# Mutations in an antibody Fv against DegP

The target is the periplasmic serine endoprotease DegP from Enterobacterales, possibly a single domain of it: MQAGNHKGVRVDSVKAGSAAASIGLKKGDVILGVNQQPVQNLGELRKIIDSKPPVLALNILRGDSTLYLLMQ

The starting Fv is: VH: QVQLQQSGAELVRPGASVTLSCKASGYTFTDLFMHWVKQTPVHGLEWIGTIEVKDDLTAYNQKFKGKAILTAGKSSSTAYMELRSLTSEDSAVYYCTGEKGSVDYWGQGTLVTVSA VL: DVVMTQTPLSLPVSLGDQASISCRSSQSLQYSEGTSLLHWYLQKPGQSPNLLIYKASNRFSGVPDRFSGSGSGTDFTLKISRVEAEDLGVYFCSQRLWQPITFGGGTKLEIK

The two are predicted to dock like this:
């Protein structure tokens, strides 16, 4: 994943069969926030993931539309 | 040219369920995000949930989780919302909206009246 | 939830007046430089809401140029340069960046 000119983390690839693929995350999505916390770069995203929360609630920008995906 | 035609008014009893429909034309249905919105005088406009038609991905306002179930029939270009266990608090006008990009079109609304 | 606060709640005008409606959000709606995911809708009497302005400042197709949107981040304004009778109704702002999607309480534009 890569930070772009948006205030989030852009998804550059999604491995087939992964948890991310199974919840519908796609290449080109921008992760804007996790668990109601905005994320602006990969480091912030990794900190949340590394804390191993029981649920990752992703706020995603796909094109100009927003989605809310749950990853357990 | 883009049109969303919603199903007709419903008069239902408390405890029943109802399914509202929203038929889309003038767009490729699978490209749409279909939103459902409740309007009452007391609470104004409230987003119920969204279905991304292409992948059948749903997201719900937590307030309506368990109350509303969103589905889509791709072959019929129709979105559906089931409202369960109706109470008088569910009496409202319900809109469907179809979003592509950042622009959206609204259906004409469906009045649901829950009365004993 | 992101709270959308509209002011005023009621806006009486004479035809030909300029009108200005404010919308404030409890969180930033900016998702890229210069772009905020805030939309404006008009609900005319007896009708459903219809899109007027998307992404704070872009007029939707067919919307007259007397409507303009401005602002970014948390503070947004809709202006009507010369109110016409067809502009009467209730105006809503809506944020589309954070779920749940939320709406302002509405501003009723009405003739004095």

The site centers on target strand residues N59 to L69, including the D64 loop between them, with H6, K7, K26 and L32 also taking part. Antibody residues are marked heavy or light and numbered sequentially along each chain; unmarked residues are the target's. All structures and outcomes here come from computational prediction, and none from an experiment. Each round is compared with the baseline, the best design so far.

1. Problem: How does heavy F33L with light R96I compare with the starting design? Solution: It ranks far worse. In the baseline, heavy F33 lies against S65 and L67, and the backbone of light R96 hydrogen-bonds to T66. The variant cannot be placed reliably on the target, so there are no new contacts to read and neither mutation can be singled out.

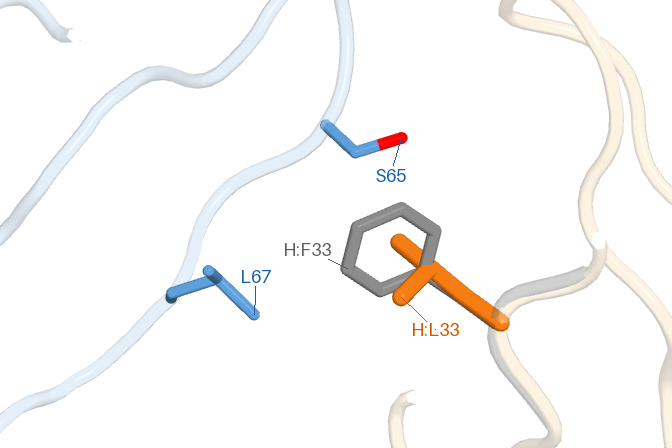
Heavy F33L is overlaid on the baseline's pose near S65 and L67, with the old side chain gray, the new one orange and target residues blue. Throughout, dashed lines are the polar contacts of just the one model drawn; the text counts only contacts that most of the models share.

2. Problem: What does light L37F do in CDR-L1? Solution: It comes out ahead in the prediction and joins the baseline. The leucine only grazes T66, whereas the phenylalanine rests against L61 and D64, probably because its larger, flat ring fills space that leucine leaves open. Heavy S102 gains a hydrogen bond to D64 and light Y31 gains one to H6, although the backbone bonds from heavy G101 to S65 and light R96 to T66 disappear.

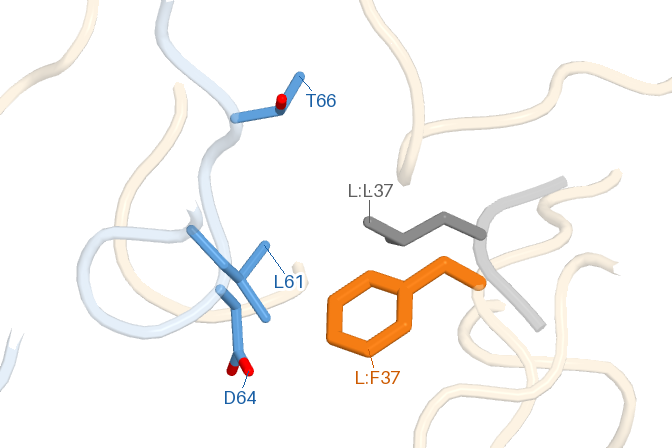
Light L37F is shown with target L61, D64 and T66.

3. Problem: How does light F37N/Q99L fare? Solution: It ranks worse. Light N37 loses L61 and scarcely reaches D64. In CDR-L3, light L99 still lies along T66, L67 and Y68, but the glutamine's hydrogen bonds with N59 and T66 give way to a backbone bond with Y68. The missing ring, the altered bonding or both could account for the decline.

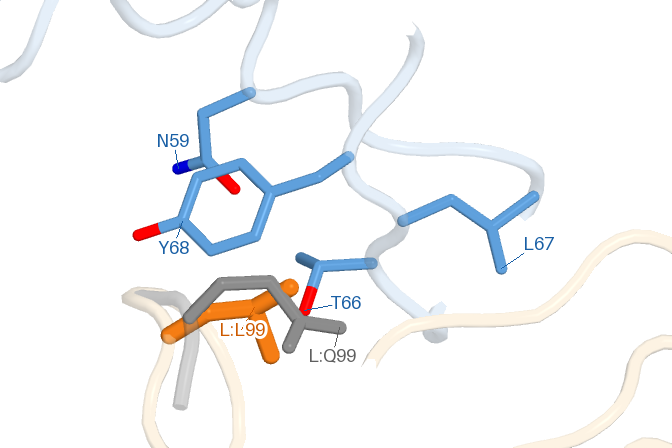
Light Q99L appears beside target N59, T66, L67 and Y68.

4. Problem: What follows from heavy F33K/L57Y? Solution: The pair is computed to be strongly unfavorable. Lysine puts a charge where heavy F33 meets S65 and the nonpolar L67, while tyrosine enlarges heavy L57, which only brushes I23, R62 and L69. Either might disturb the fit, but the prediction yields no dependable arrangement of the complex to settle the matter.

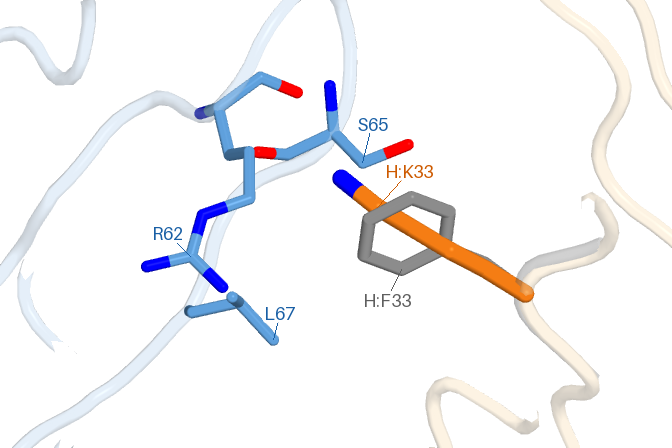
Heavy F33K is overlaid on the baseline's pose with target R62, S65 and L67.

5. Problem: Where does heavy S102N, in CDR-H3, rank? Solution: It comes out behind in the prediction. The serine sits against D64 and hydrogen-bonds to it, while the asparagine makes only marginal contact. Light Y31 also loses its bond to H6, and light L97 its backbone bond to T66. Asparagine can donate hydrogen bonds too, so the difficulty is probably its size or geometry.

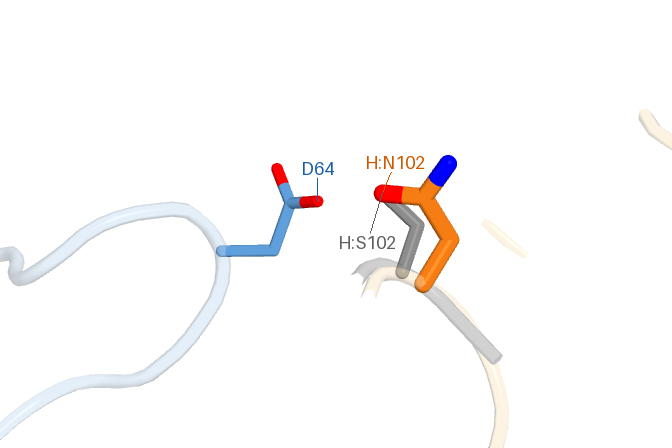
Heavy S102N is drawn with target D64.

6. Problem: What is the effect of heavy A59W/G101A? Solution: It ranks far better, and both mutations enter the baseline. In CDR-H2, heavy A59 hardly reaches Y68, but the tryptophan lies against both L67 and Y68, a surface well suited to a broad aromatic ring. Heavy 101 stays at the fringe, skimming D64 and S65 as glycine and only D64 as alanine. The contacts point toward the tryptophan, though this round cannot divide the credit.

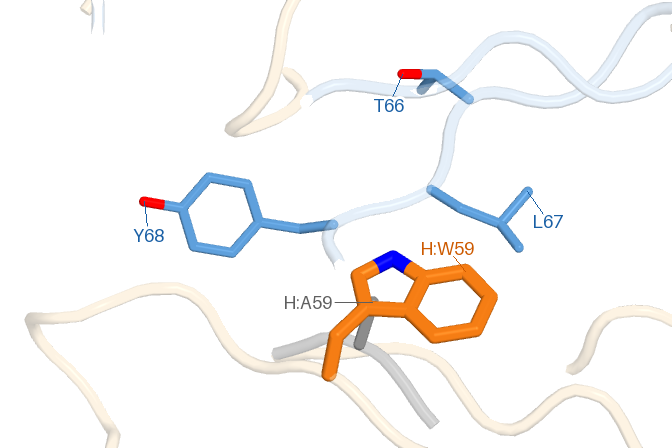
Heavy A59W is shown with target T66, L67 and Y68.

7. Problem: How does heavy A101R with light F37A compare? Solution: It falls far behind in the prediction. Heavy R101 makes no salt bridge with D64 and, like the alanine, merely grazes it. Light A37 has no consistent target contact, giving up the ring's hold on L61 and D64, and light Y31 loses its bond to H6 and its packing against K7. Removing the ring is a plausible cause, but the bulky arginine may contribute.

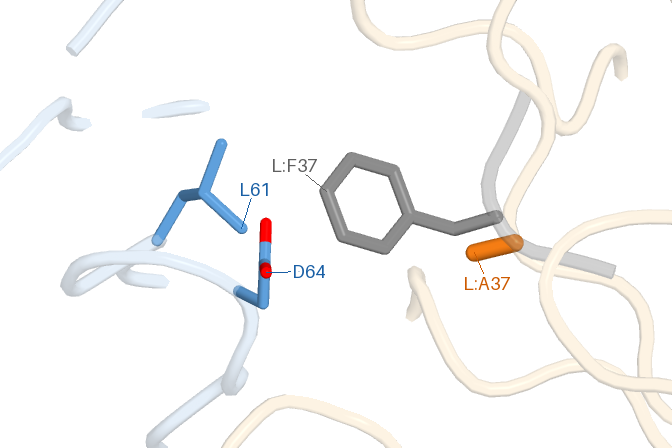
Light F37A appears with target L61 and D64.

8. Problem: What happens with light L97K in CDR-L3? Solution: It is computed to be unfavorable. The leucine nestles against L32 and L61, with backbone hydrogen bonds to N59 and T66. Lysine keeps L32 and the N59 bond and reaches H6, but loses L61 and the T66 bond. Light Y31 also loses its hydrogen bonds with H6 and K7. A long, charged side chain seems poorly matched to this hydrophobic patch.

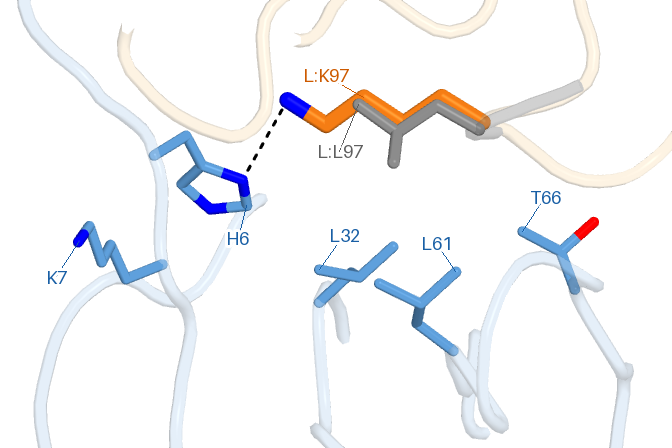
Light L97K is drawn among target H6, K7, L32, L61 and T66.

9. Problem: Where does heavy S102A with light Y31F land? Solution: It ranks about level with the baseline and is not kept. Each mutation removes a hydroxyl and its hydrogen bond, to D64 and H6 respectively. Heavy A102 still touches D64, and light F31 keeps the tyrosine's packing against H6, K7, V30, L32 and L61, along with the backbone bond to K7. Heavy K54 also comes near the like-charged K26. The tie suggests that shape matters more than the hydroxyls at these positions.

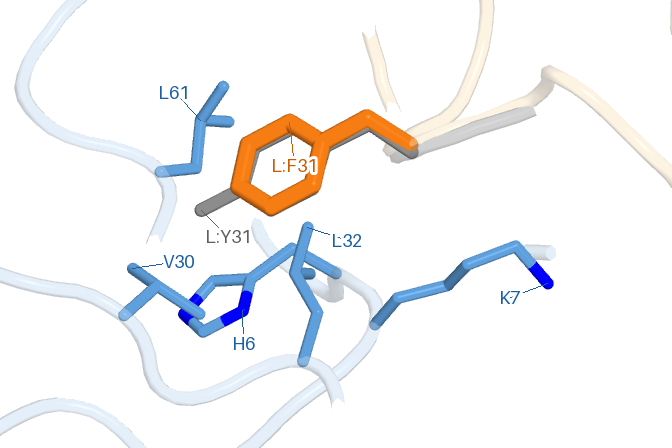
Light Y31F is shown with target H6, K7, V30, L32 and L61.

10. Problem: What does heavy E52Y with light W98L do? Solution: It is computed to be roughly neutral, so the baseline stands. Heavy Y52 gives up the glutamate's salt bridge with R62 and finds no lasting contact. Light W98 covers K7, L32 and P38, whereas the leucine only skims N59 and T66. Heavy D55 picks up a salt bridge with R62, and light S28 a backbone bond to K7, which may offset the losses.

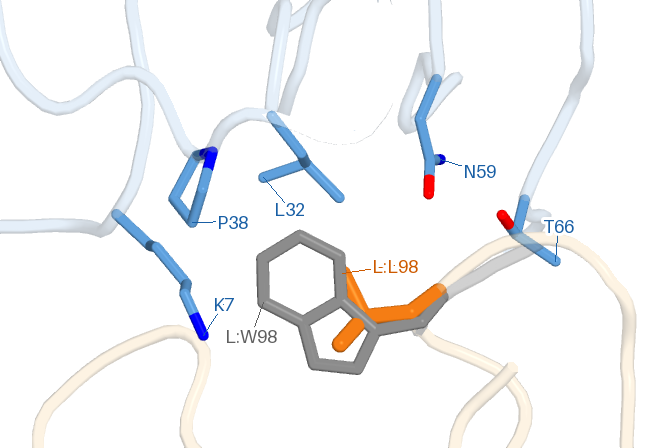
Light W98L appears with target K7, L32, P38, N59 and T66.

11. Problem: How does heavy D55T with light E33G fare? Solution: It ranks worse. The neutral threonine cannot replace the salt bridge from heavy D55 to K26. Light G33 forms a backbone bond to N5, which the glutamate hardly touches, and CDR-L1 changes its bonding: light S28 and Q30 gain hydrogen bonds while light Y31 loses those with H6 and K7. Either the lost charge pair or the rearranged loop contacts could be responsible.

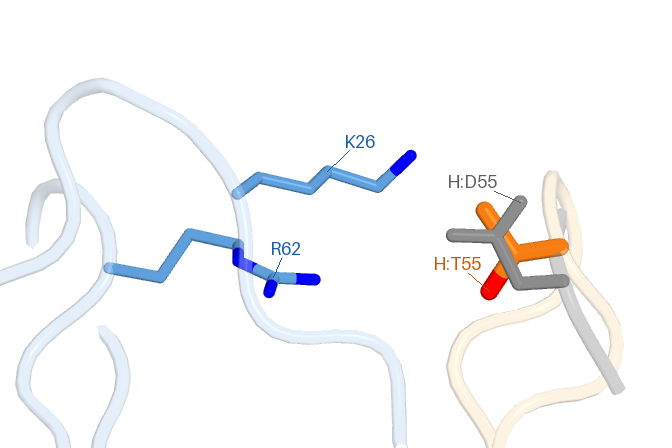
Heavy D55T is drawn with target K26 and R62.

12. Problem: What is the result of heavy S102I? Solution: It ranks far worse. Isoleucine still touches D64 but cannot make the serine's hydrogen bond. Elsewhere, light Y31 loses its backbone bond with K7, and light L97 parts from L61. Alanine also lacks the hydroxyl and is tolerated in round 9, so branched bulk beside D64 is the likelier problem, consistent with the asparagine result.

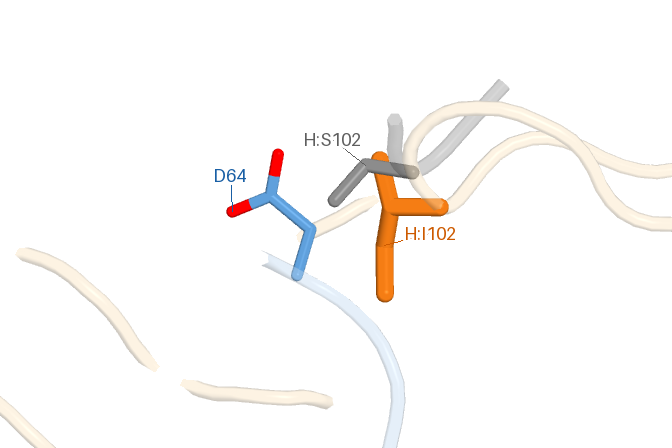
Heavy S102I is shown beside target D64.

13. Problem: How does heavy W59I compare with the baseline? Solution: It comes out far behind in the prediction. Isoleucine still contacts L67 and Y68, and the only loss elsewhere is between light W98 and K7, so the contacts alone explain little of the drop. This single mutation does show that tryptophan matters here, presumably because its ring covers the surface more fully than a compact aliphatic group.

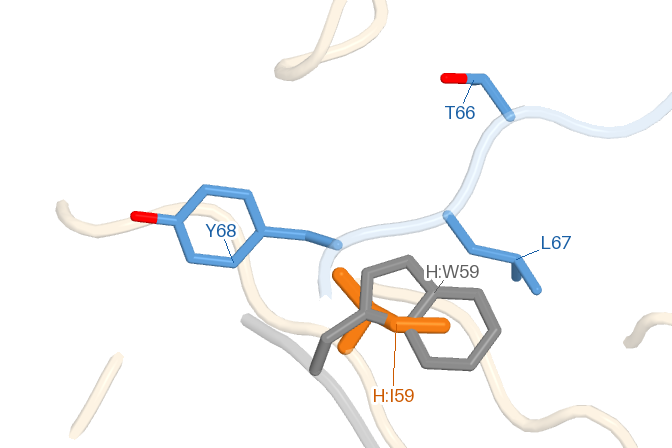
Heavy W59I appears with target T66, L67 and Y68.

14. Problem: What follows from light S28A/F37G? Solution: The pair is computed to be strongly unfavorable. Light A28 gives up only a faint contact with K7, while light G37 loses the ring's packing against L61 and D64. Hydrogen bonds from heavy S102 and light Y31 vanish as well, despite some gains in CDR-L3. As in round 7, the emptied space at light 37 is a likely cause, though it is not tested alone.

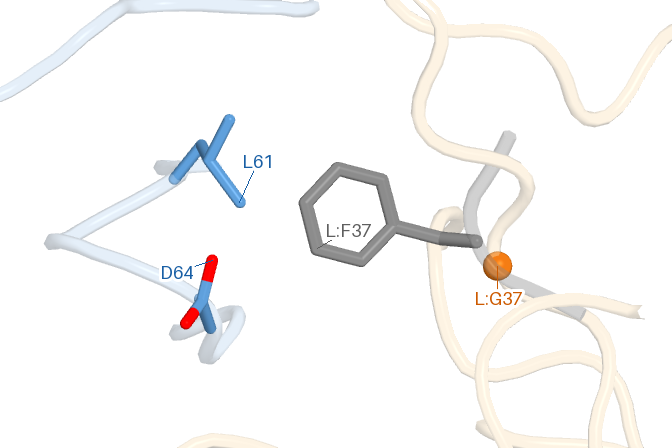
Light F37G is drawn with target L61 and D64.

15. Problem: Where does heavy F33N with light F37H rank? Solution: It ranks far worse. Heavy N33 loses L67 and only brushes S65. Light H37 keeps D64 but loses L61, and heavy S102 comes away from D64. Both mutations replace phenylalanine with a more polar residue and release a target leucine, which suggests a cost in hydrophobic packing without showing how it is shared.

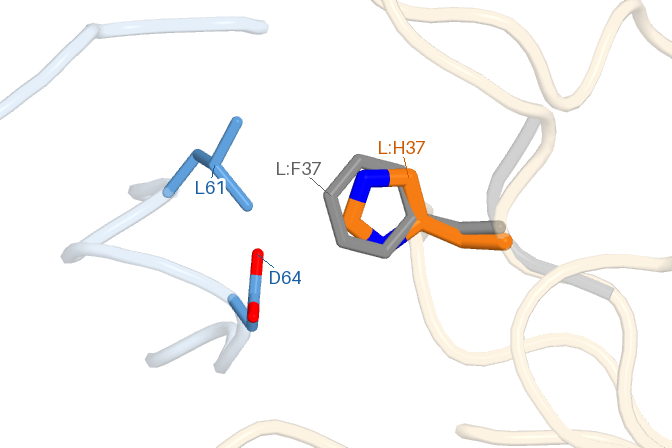
Light F37H is shown with target L61 and D64.

The best design is the baseline from round 6, which carries heavy A59W/G101A and light L37F and ranks far better than the start, with a confidently predicted interface: VH: QVQLQQSGAELVRPGASVTLSCKASGYTFTDLFMHWVKQTPVHGLEWIGTIEVKDDLTWYNQKFKGKAILTAGKSSSTAYMELRSLTSEDSAVYYCTGEKASVDYWGQGTLVTVSA VL: DVVMTQTPLSLPVSLGDQASISCRSSQSLQYSEGTSFLHWYLQKPGQSPNLLIYKASNRFSGVPDRFSGSGSGTDFTLKISRVEAEDLGVYFCSQRLWQPITFGGGTKLEIK

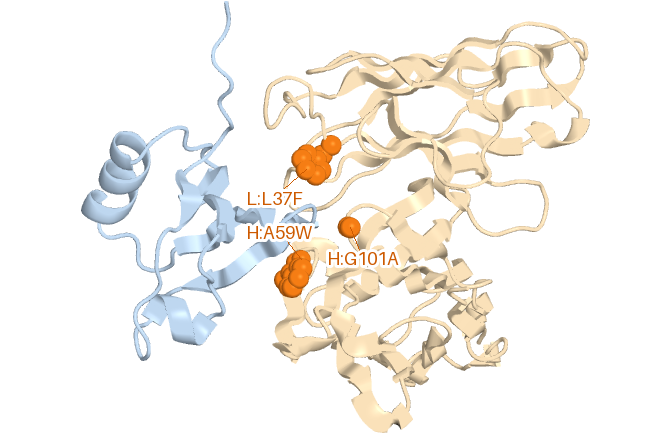
The whole final complex shows the target in pale blue and the binder in pale orange, with side chains that differ from the start as orange spheres.

Against this target, the predictions favor aromatic rings on the nonpolar parts of the strands. The clearest cases are tryptophan at heavy 59, over L67 and Y68, and phenylalanine at light 37, against L61 and D64. Heavy F33 also appears worth keeping beside L67, although it is only ever changed alongside another residue. Light 97 favors leucine over lysine at L32 and L61, and light 31 appears to accept either tyrosine or phenylalanine.

Among the polar contacts, the predictions favor a small residue at heavy 102 next to D64 and, less certainly, an acidic one at heavy 55 facing K26. Light K55, heavy E99 and light Q99 supply further modelled bonds whose separate value is untested, while heavy E52 and light W98 can be replaced together with little computed change. The changes to avoid are added bulk at heavy 102, lysine at light 97, and smaller or more polar replacements for the rings at heavy 33, heavy 59 and light 37.